The target, a DUF1033 family protein from Bacillaceae: MILYQMKNLVQFIRRIRRCIFMASYSVIRMSGEAEPWWFFSDWEKDITEKMEFTNEKEAFEQFLALVRELSGEYKNRKQKKNTVAFWDEGEKVFCESCDDDLQIYHGLILMDGKDLKVFTNEEKQELQTVMENVVPR

The starting design, a 73-residue minibinder: QFEFTLGNHDVTVDVFPLDPKDPNGKEEVEITVPVLNRKTGSEIRFEKKVAVDNPEEALEMGEKMVKKVISIQ

Backbone model:
Amino acid sequence: MILYQMKNLVQFIRRIRRCIFMASYSVIRMSGEAEPWWFFSDWEKDITEKMEFTNEKEAFEQFLALVRELSGEYKNRKQKKNTVAFWDEGEKVFCESCDDDLQIYHGLILMDGKDLKVFTNEEKQELQTVMENVVPR
Amino acid sequence: QFEFTLGNHDVTVDVFPLDPKDPNGKEEVEITVPVLNRKTGSEIRFEKKVAVDNPEEALEMGEKMVKKVISIQ
């Protein structure tokens, strides 16, 4: 009985710690039929990976590293504020109801809580440098 | 659940089934990887949803991903 109660307590404490994790910053990866900056009511359905950080600098560095990585993988990119879309024109999904192919976009978003992170001038410059200089493939 | 240490980082890789299994042989799971930097107190939580053949595959994916994230920091 005591060992069983201790196991349950340990599992309960682990669940509480997971719920109490108070991340302020998120780097979000998306994949879907729309660019990341639209934020349609169901936009979260397309999230493929989410990284939550307590530290702002770590979050920005991870975001920038992902922008660099994806800039090397995809031929096209476009930025709006703190979101970036990446795509190759040949990557499409057939939409049976449309009888047509839809473009797949790979998105990155950097959030500050529930809001889009506002970049400092230095952060804007670092992001611009990566967007302009990294060559696909 | 899989726990390990990488430098100053304490890492846990958790794999959770999302819905009833499909007899097609793949299972959708959520990989959650809480990371604590013992030196700075900084925390990271990585989350990803994948379809895998077995839970060991998901654990391996989680381990590879967190090593990549830590290497960037």

The site centres on a target strand, Thr48 to Phe53, flanked by Arg14, Arg18 and Phe21 and by a helix carrying Glu58 and Gln62. The binder pairs its fourth strand with this one and lays its helix alongside. Every structure and outcome here comes from computation, not from an assay. Each mutant is compared with the parent, the best design so far. Mutations always refer to the binder.

Problem: Characterise the predicted effect on binding of glutamate 43 to asparagine.

Solution: Impaired binding. Either residue, in the pairing strand, rests on target Phe21 and hydrogen-bonds through its backbone to Thr54. The contacts leave the decline unexplained.

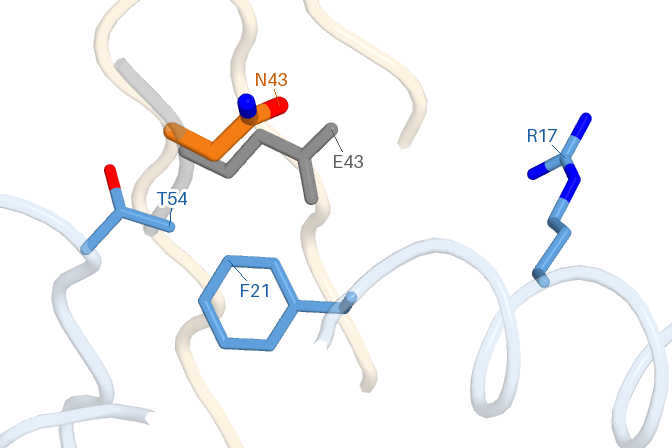
Glutamate 43 to asparagine near target Arg17, Phe21 and Thr54, with the old side chain gray, the new one orange and target residues blue. The close-ups each come from a single predicted structure, whose polar contacts are dashed; the text goes by what most predictions agree on, which may be fewer bonds.

Problem: True or false: isoleucine 44 to arginine, with lysine 68 to histidine, is predicted to favor binding.

Solution: False; the model strongly disfavors it. The parent's Ile44 lies against target Phe53, and its helical Lys68 forms a salt bridge with target Glu69. The mutant has no reliable placement. A charge may suit that hydrophobic contact poorly, though either mutation could be responsible.

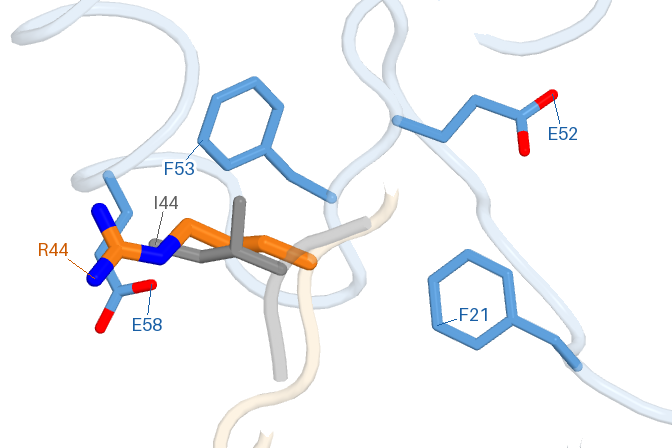
Isoleucine 44 to arginine near target Phe21, Glu52, Phe53 and Glu58.

Problem: In what direction, if any, would glutamate 3 to arginine, with phenylalanine 46 to asparagine, move predicted binding?

Solution: It stays about level. Position 3, in the first strand, loses its faint contact with target Arg14. Asn46 keeps phenylalanine's contacts with target Glu49 and Met51 and adds a hydrogen bond to Glu49. That may offset losses elsewhere, including binder Lys68's salt bridge.

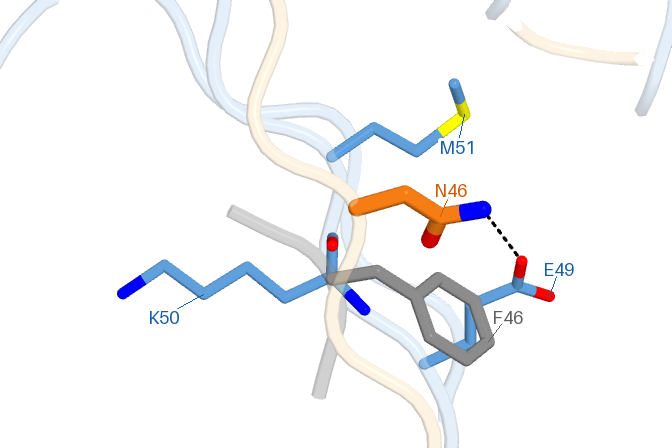
Phenylalanine 46 to asparagine near target Glu49, Lys50 and Met51.

Problem: Were the binder to carry lysine 48 to phenylalanine, how would it fare?

Solution: Likely far worse than the parent. Lys48, in the pairing strand, lies against target Glu49 and forms a salt bridge with it. The mutant cannot be confidently placed, plausibly because a neutral ring cannot replace that charge pairing.

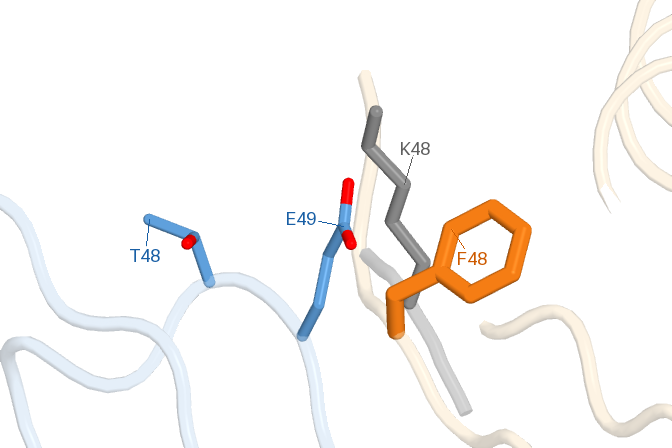
Lysine 48 to phenylalanine, laid onto the parent's pose, near target Thr48 and Glu49.

Problem: Characterise the modelled effect of glutamine 73 to serine.

Solution: Weaker predicted binding. Gln73, the binder's last residue, rests on target Glu58 and hydrogen-bonds to its backbone. Serine, probably too short, only grazes it. A new contact between binder Pro34 and target Arg18 does not make up the difference.

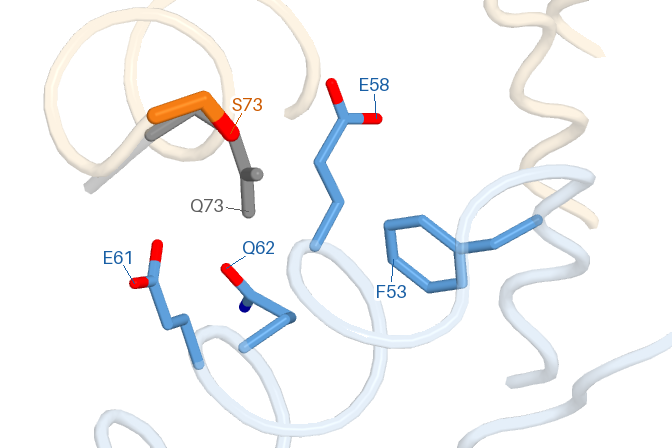
Glutamine 73 to serine near target Phe53, Glu58, Glu61 and Gln62.

Problem: True or false: glutamine 73 to asparagine is expected to favor binding.

Solution: False; it is expected to disfavor binding. Asparagine still lies against target Glu58 but loses the hydrogen bond, perhaps because its amide sits on a chain one carbon shorter.

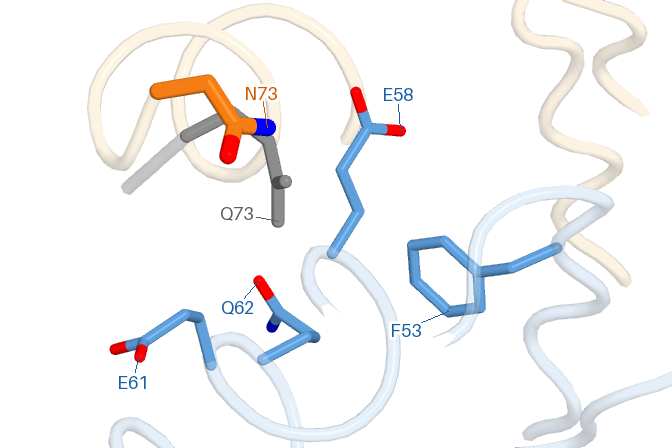
Glutamine 73 to asparagine near target Phe53, Glu58, Glu61 and Gln62.

Problem: Which way, if either, would valine 69 to isoleucine, with glutamine 73 to phenylalanine, move computed binding?

Solution: Neither way appreciably. In the helix, Ile69 meets target Met51 and Gln62 just as valine does. Phe73 rests on target Glu58 without the hydrogen bond, so that bond looks dispensable here. Extra bulk at either position may compensate.

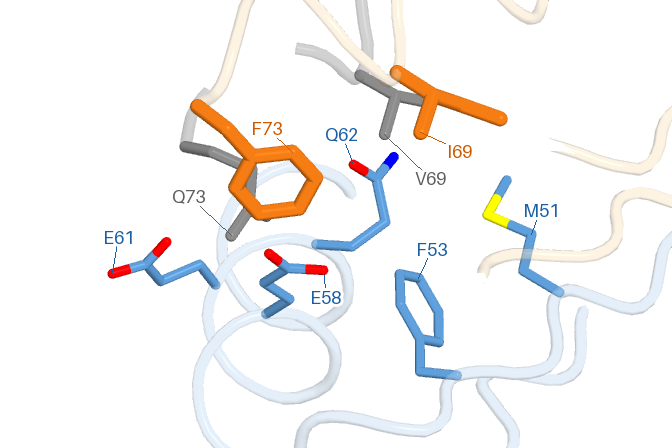
Glutamine 73 to phenylalanine and valine 69 to isoleucine near target Met51, Phe53, Glu58, Glu61 and Gln62.

Problem: With valine 11 to alanine and phenylalanine 46 to tryptophan, how would the binder fare?

Solution: Likely better, and both mutations enter the parent. Position 11, in the second strand, has no lasting target contact either way. Trp46 keeps the contact with target Met51 and now hydrogen-bonds to Glu49, which phenylalanine cannot do. Meanwhile, binder Arg45's hydrogen bond to target Arg18, Lys68's salt bridge and Val69's packing against Met51 fade. Tryptophan's combination of ring and donor is an appealing explanation, but neither mutation is tested alone.

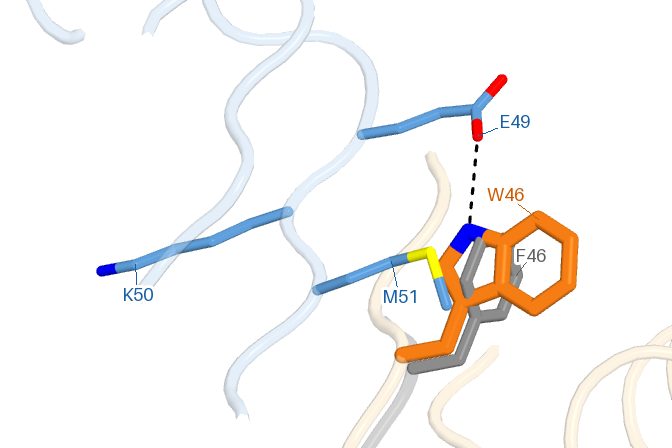
Phenylalanine 46 to tryptophan near target Glu49, Lys50 and Met51.

Problem: Characterise the predicted outcome of glutamate 43 to alanine.

Solution: Essentially unchanged binding. Alanine gives up target Phe21 but keeps the backbone bonds to Thr54. The binder shifts, bringing its Leu36 against target Ile16 and its Arg45 against Ile20, which may compensate.

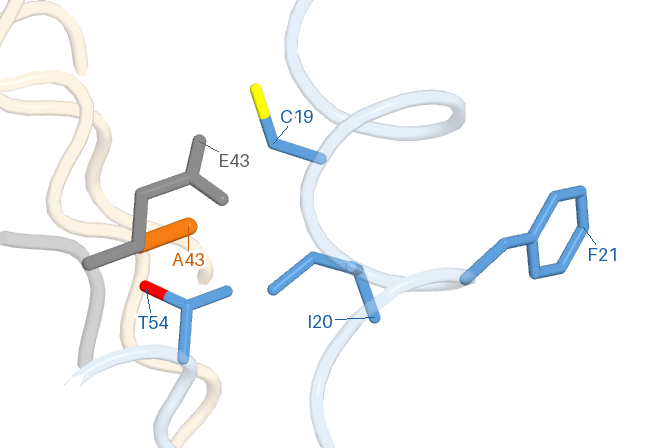
Glutamate 43 to alanine near target Cys19, Ile20, Phe21 and Thr54.

Problem: True or false: the model would favor binding with glutamate 43 to proline.

Solution: False; predicted binding is much poorer, with no dependable pose. Glutamate, asparagine and alanine all keep the backbone bonds to target Thr54. Proline lacks an amide hydrogen and constrains the backbone, so it probably disrupts the pairing.

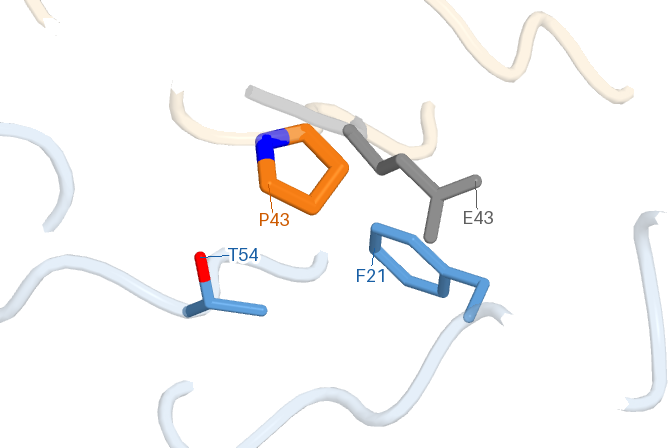
Glutamate 43 to proline near target Phe21 and Thr54.

Problem: In what direction, if any, would glutamine 73 to valine move predicted binding?

Solution: Downward. In this parent Gln73 only brushes target Glu58, as does valine. The losses appear nearby: binder Ser42's hydrogen bond to Glu58 and Ile72's contact with target Gln62. The effect may therefore be indirect.

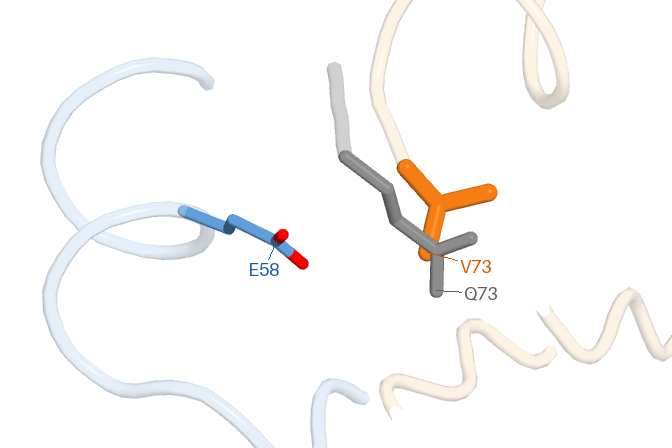
Glutamine 73 to valine near target Glu58.

Problem: Were the binder to carry aspartate 14 to asparagine and lysine 49 to glycine, how would it fare?

Solution: Likely much worse, and its placement becomes uncertain. Asp14, in the second strand, has no persistent target contact in this parent. Binder Lys49 hydrogen-bonds to the backbones of target Ile47 and Thr48. Flexible glycine may loosen this end of the pairing, though the mutations are not separated.

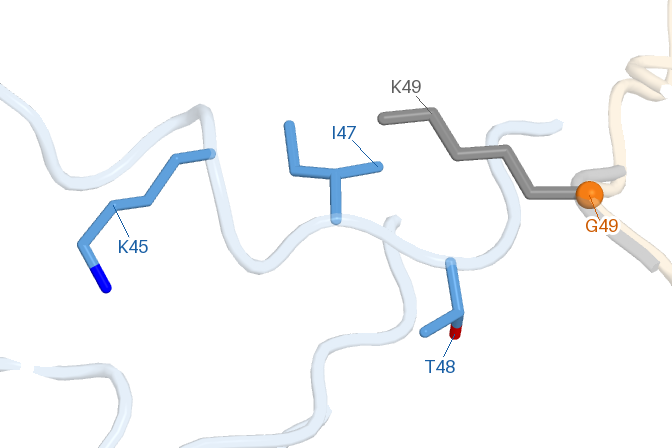
Lysine 49 to glycine, laid onto the parent's pose, near target Lys45, Ile47 and Thr48.

Problem: Characterise the computed effect of tryptophan 46 to arginine with valine 69 to methionine.

Solution: Severely impaired binding is predicted. Arg46 still meets target Met51 and replaces the hydrogen bond to Glu49 with a salt bridge, but binder Lys48 loses its own bridge to Glu49. Met69 loses valine's slight contact with Met51. The two positive side chains may compete for one carboxylate, although methionine could also contribute.

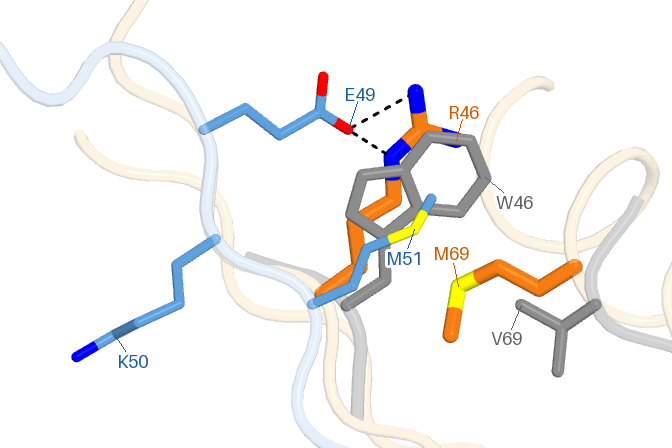
Tryptophan 46 to arginine and valine 69 to methionine near target Glu49, Lys50 and Met51.

Problem: True or false: arginine 45 to proline is predicted to favor binding.

Solution: False; it is heavily disfavored, and the model settles on no trustworthy pose. Arg45 rests on target Phe21 and holds Glu52 through both backbone pairing and a salt bridge. Proline removes the charge and probably interrupts the pairing.

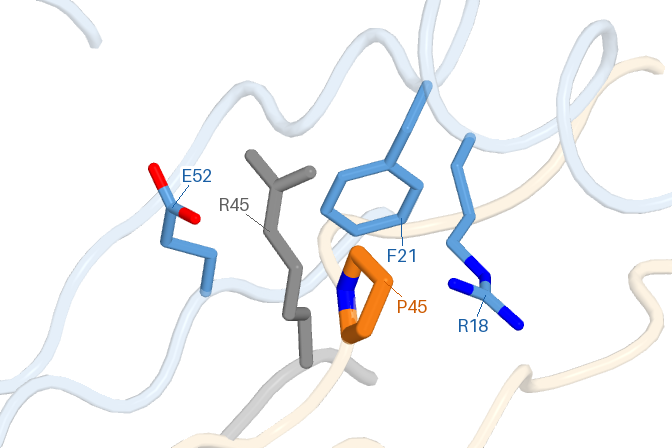
Arginine 45 to proline, laid onto the parent's pose, near target Arg18, Phe21 and Glu52.

Problem: Which way, if either, would arginine 45 to methionine, with lysine 48 to arginine, move modelled binding?

Solution: Downward. Met45 keeps the backbone pairing and touches target Arg18 and Phe21, but cannot form the salt bridge to Glu52. Arg48 preserves lysine's contacts with target Glu49. The missing bridge is the likelier cause, though it is not isolated.

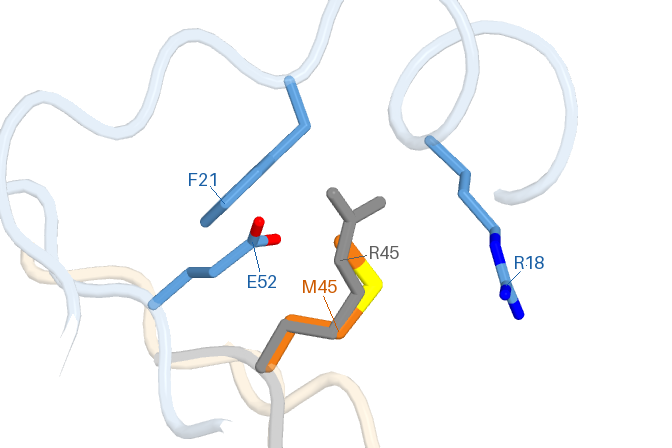
Arginine 45 to methionine near target Arg18, Phe21 and Glu52.

Problem: With glutamate 3 to isoleucine and tryptophan 46 to methionine, how would the binder fare?

Solution: Likely worse than the parent. Glu3 forms a salt bridge with target Arg14 in this parent, whereas isoleucine merely skims Gln11. Met46 lies against target Glu49 and Met51 without tryptophan's hydrogen bond. Either lost polar contact could matter.

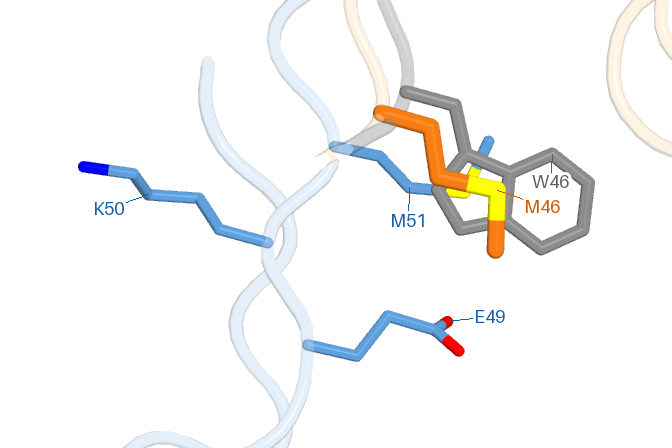
Tryptophan 46 to methionine near target Glu49, Lys50 and Met51.

Problem: Characterise the predicted outcome of proline 34 to asparagine.

Solution: Improved binding, and this mutant becomes the parent. Pro34, in the third strand, scarcely reaches target Arg18, and asparagine makes no sustained target contact. Direct contacts do not explain the gain; removing proline may let the binder's own sheet form more regularly.

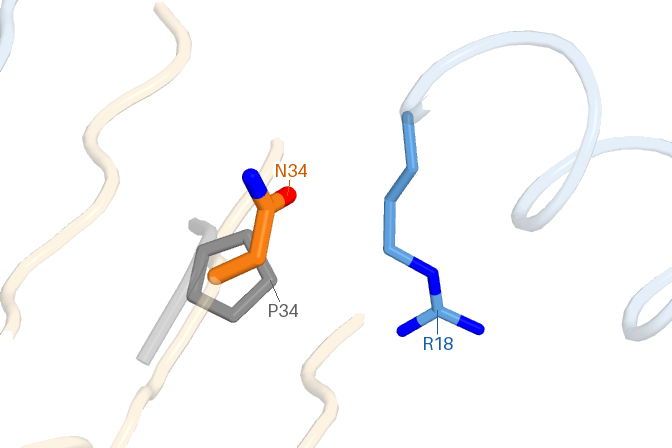
Proline 34 to asparagine near target Arg18.

The best design overall carries Ala11, Asn34 and Trp46, and is predicted to bind far better than the start: QFEFTLGNHDATVDVFPLDPKDPNGKEEVEITVNVLNRKTGSEIRWEKKVAVDNPEEALEMGEKMVKKVISIQ

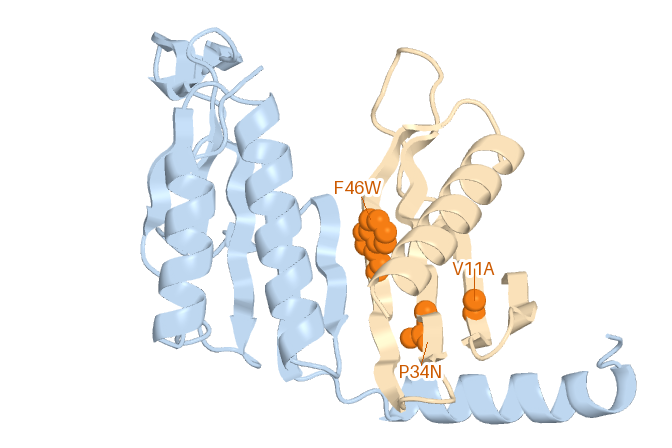
The final complex, with the target pale blue, the binder pale orange and side chains that differ from the start as orange spheres.

The predictions favor an unbroken binder strand from position 43 to 49, paired with the target from Thr54 to Thr48. Along it they favor hydrophobic Ile44 against target Phe53, Arg45 reaching Phe21 and Glu52, and a positive residue at 48 for Glu49. At 46, a neutral hydrogen-bond donor for target Glu49 that also covers Met51 looks suitable, with tryptophan in the best design.

Around this strand, the final model sets binder Glu3, Asp10 and Asp14 against target Arg14 and Arg18, while binder Ser42 and Ile72 meet the helix carrying Glu58. The predictions also prefer asparagine to proline at 34 and glutamine to shorter residues at 73.

They disfavor proline at 43 or 45, asparagine at 43 and phenylalanine at 48. Arginine at 44 or 46 and glycine at 49 also look risky, though each appears only alongside another mutation.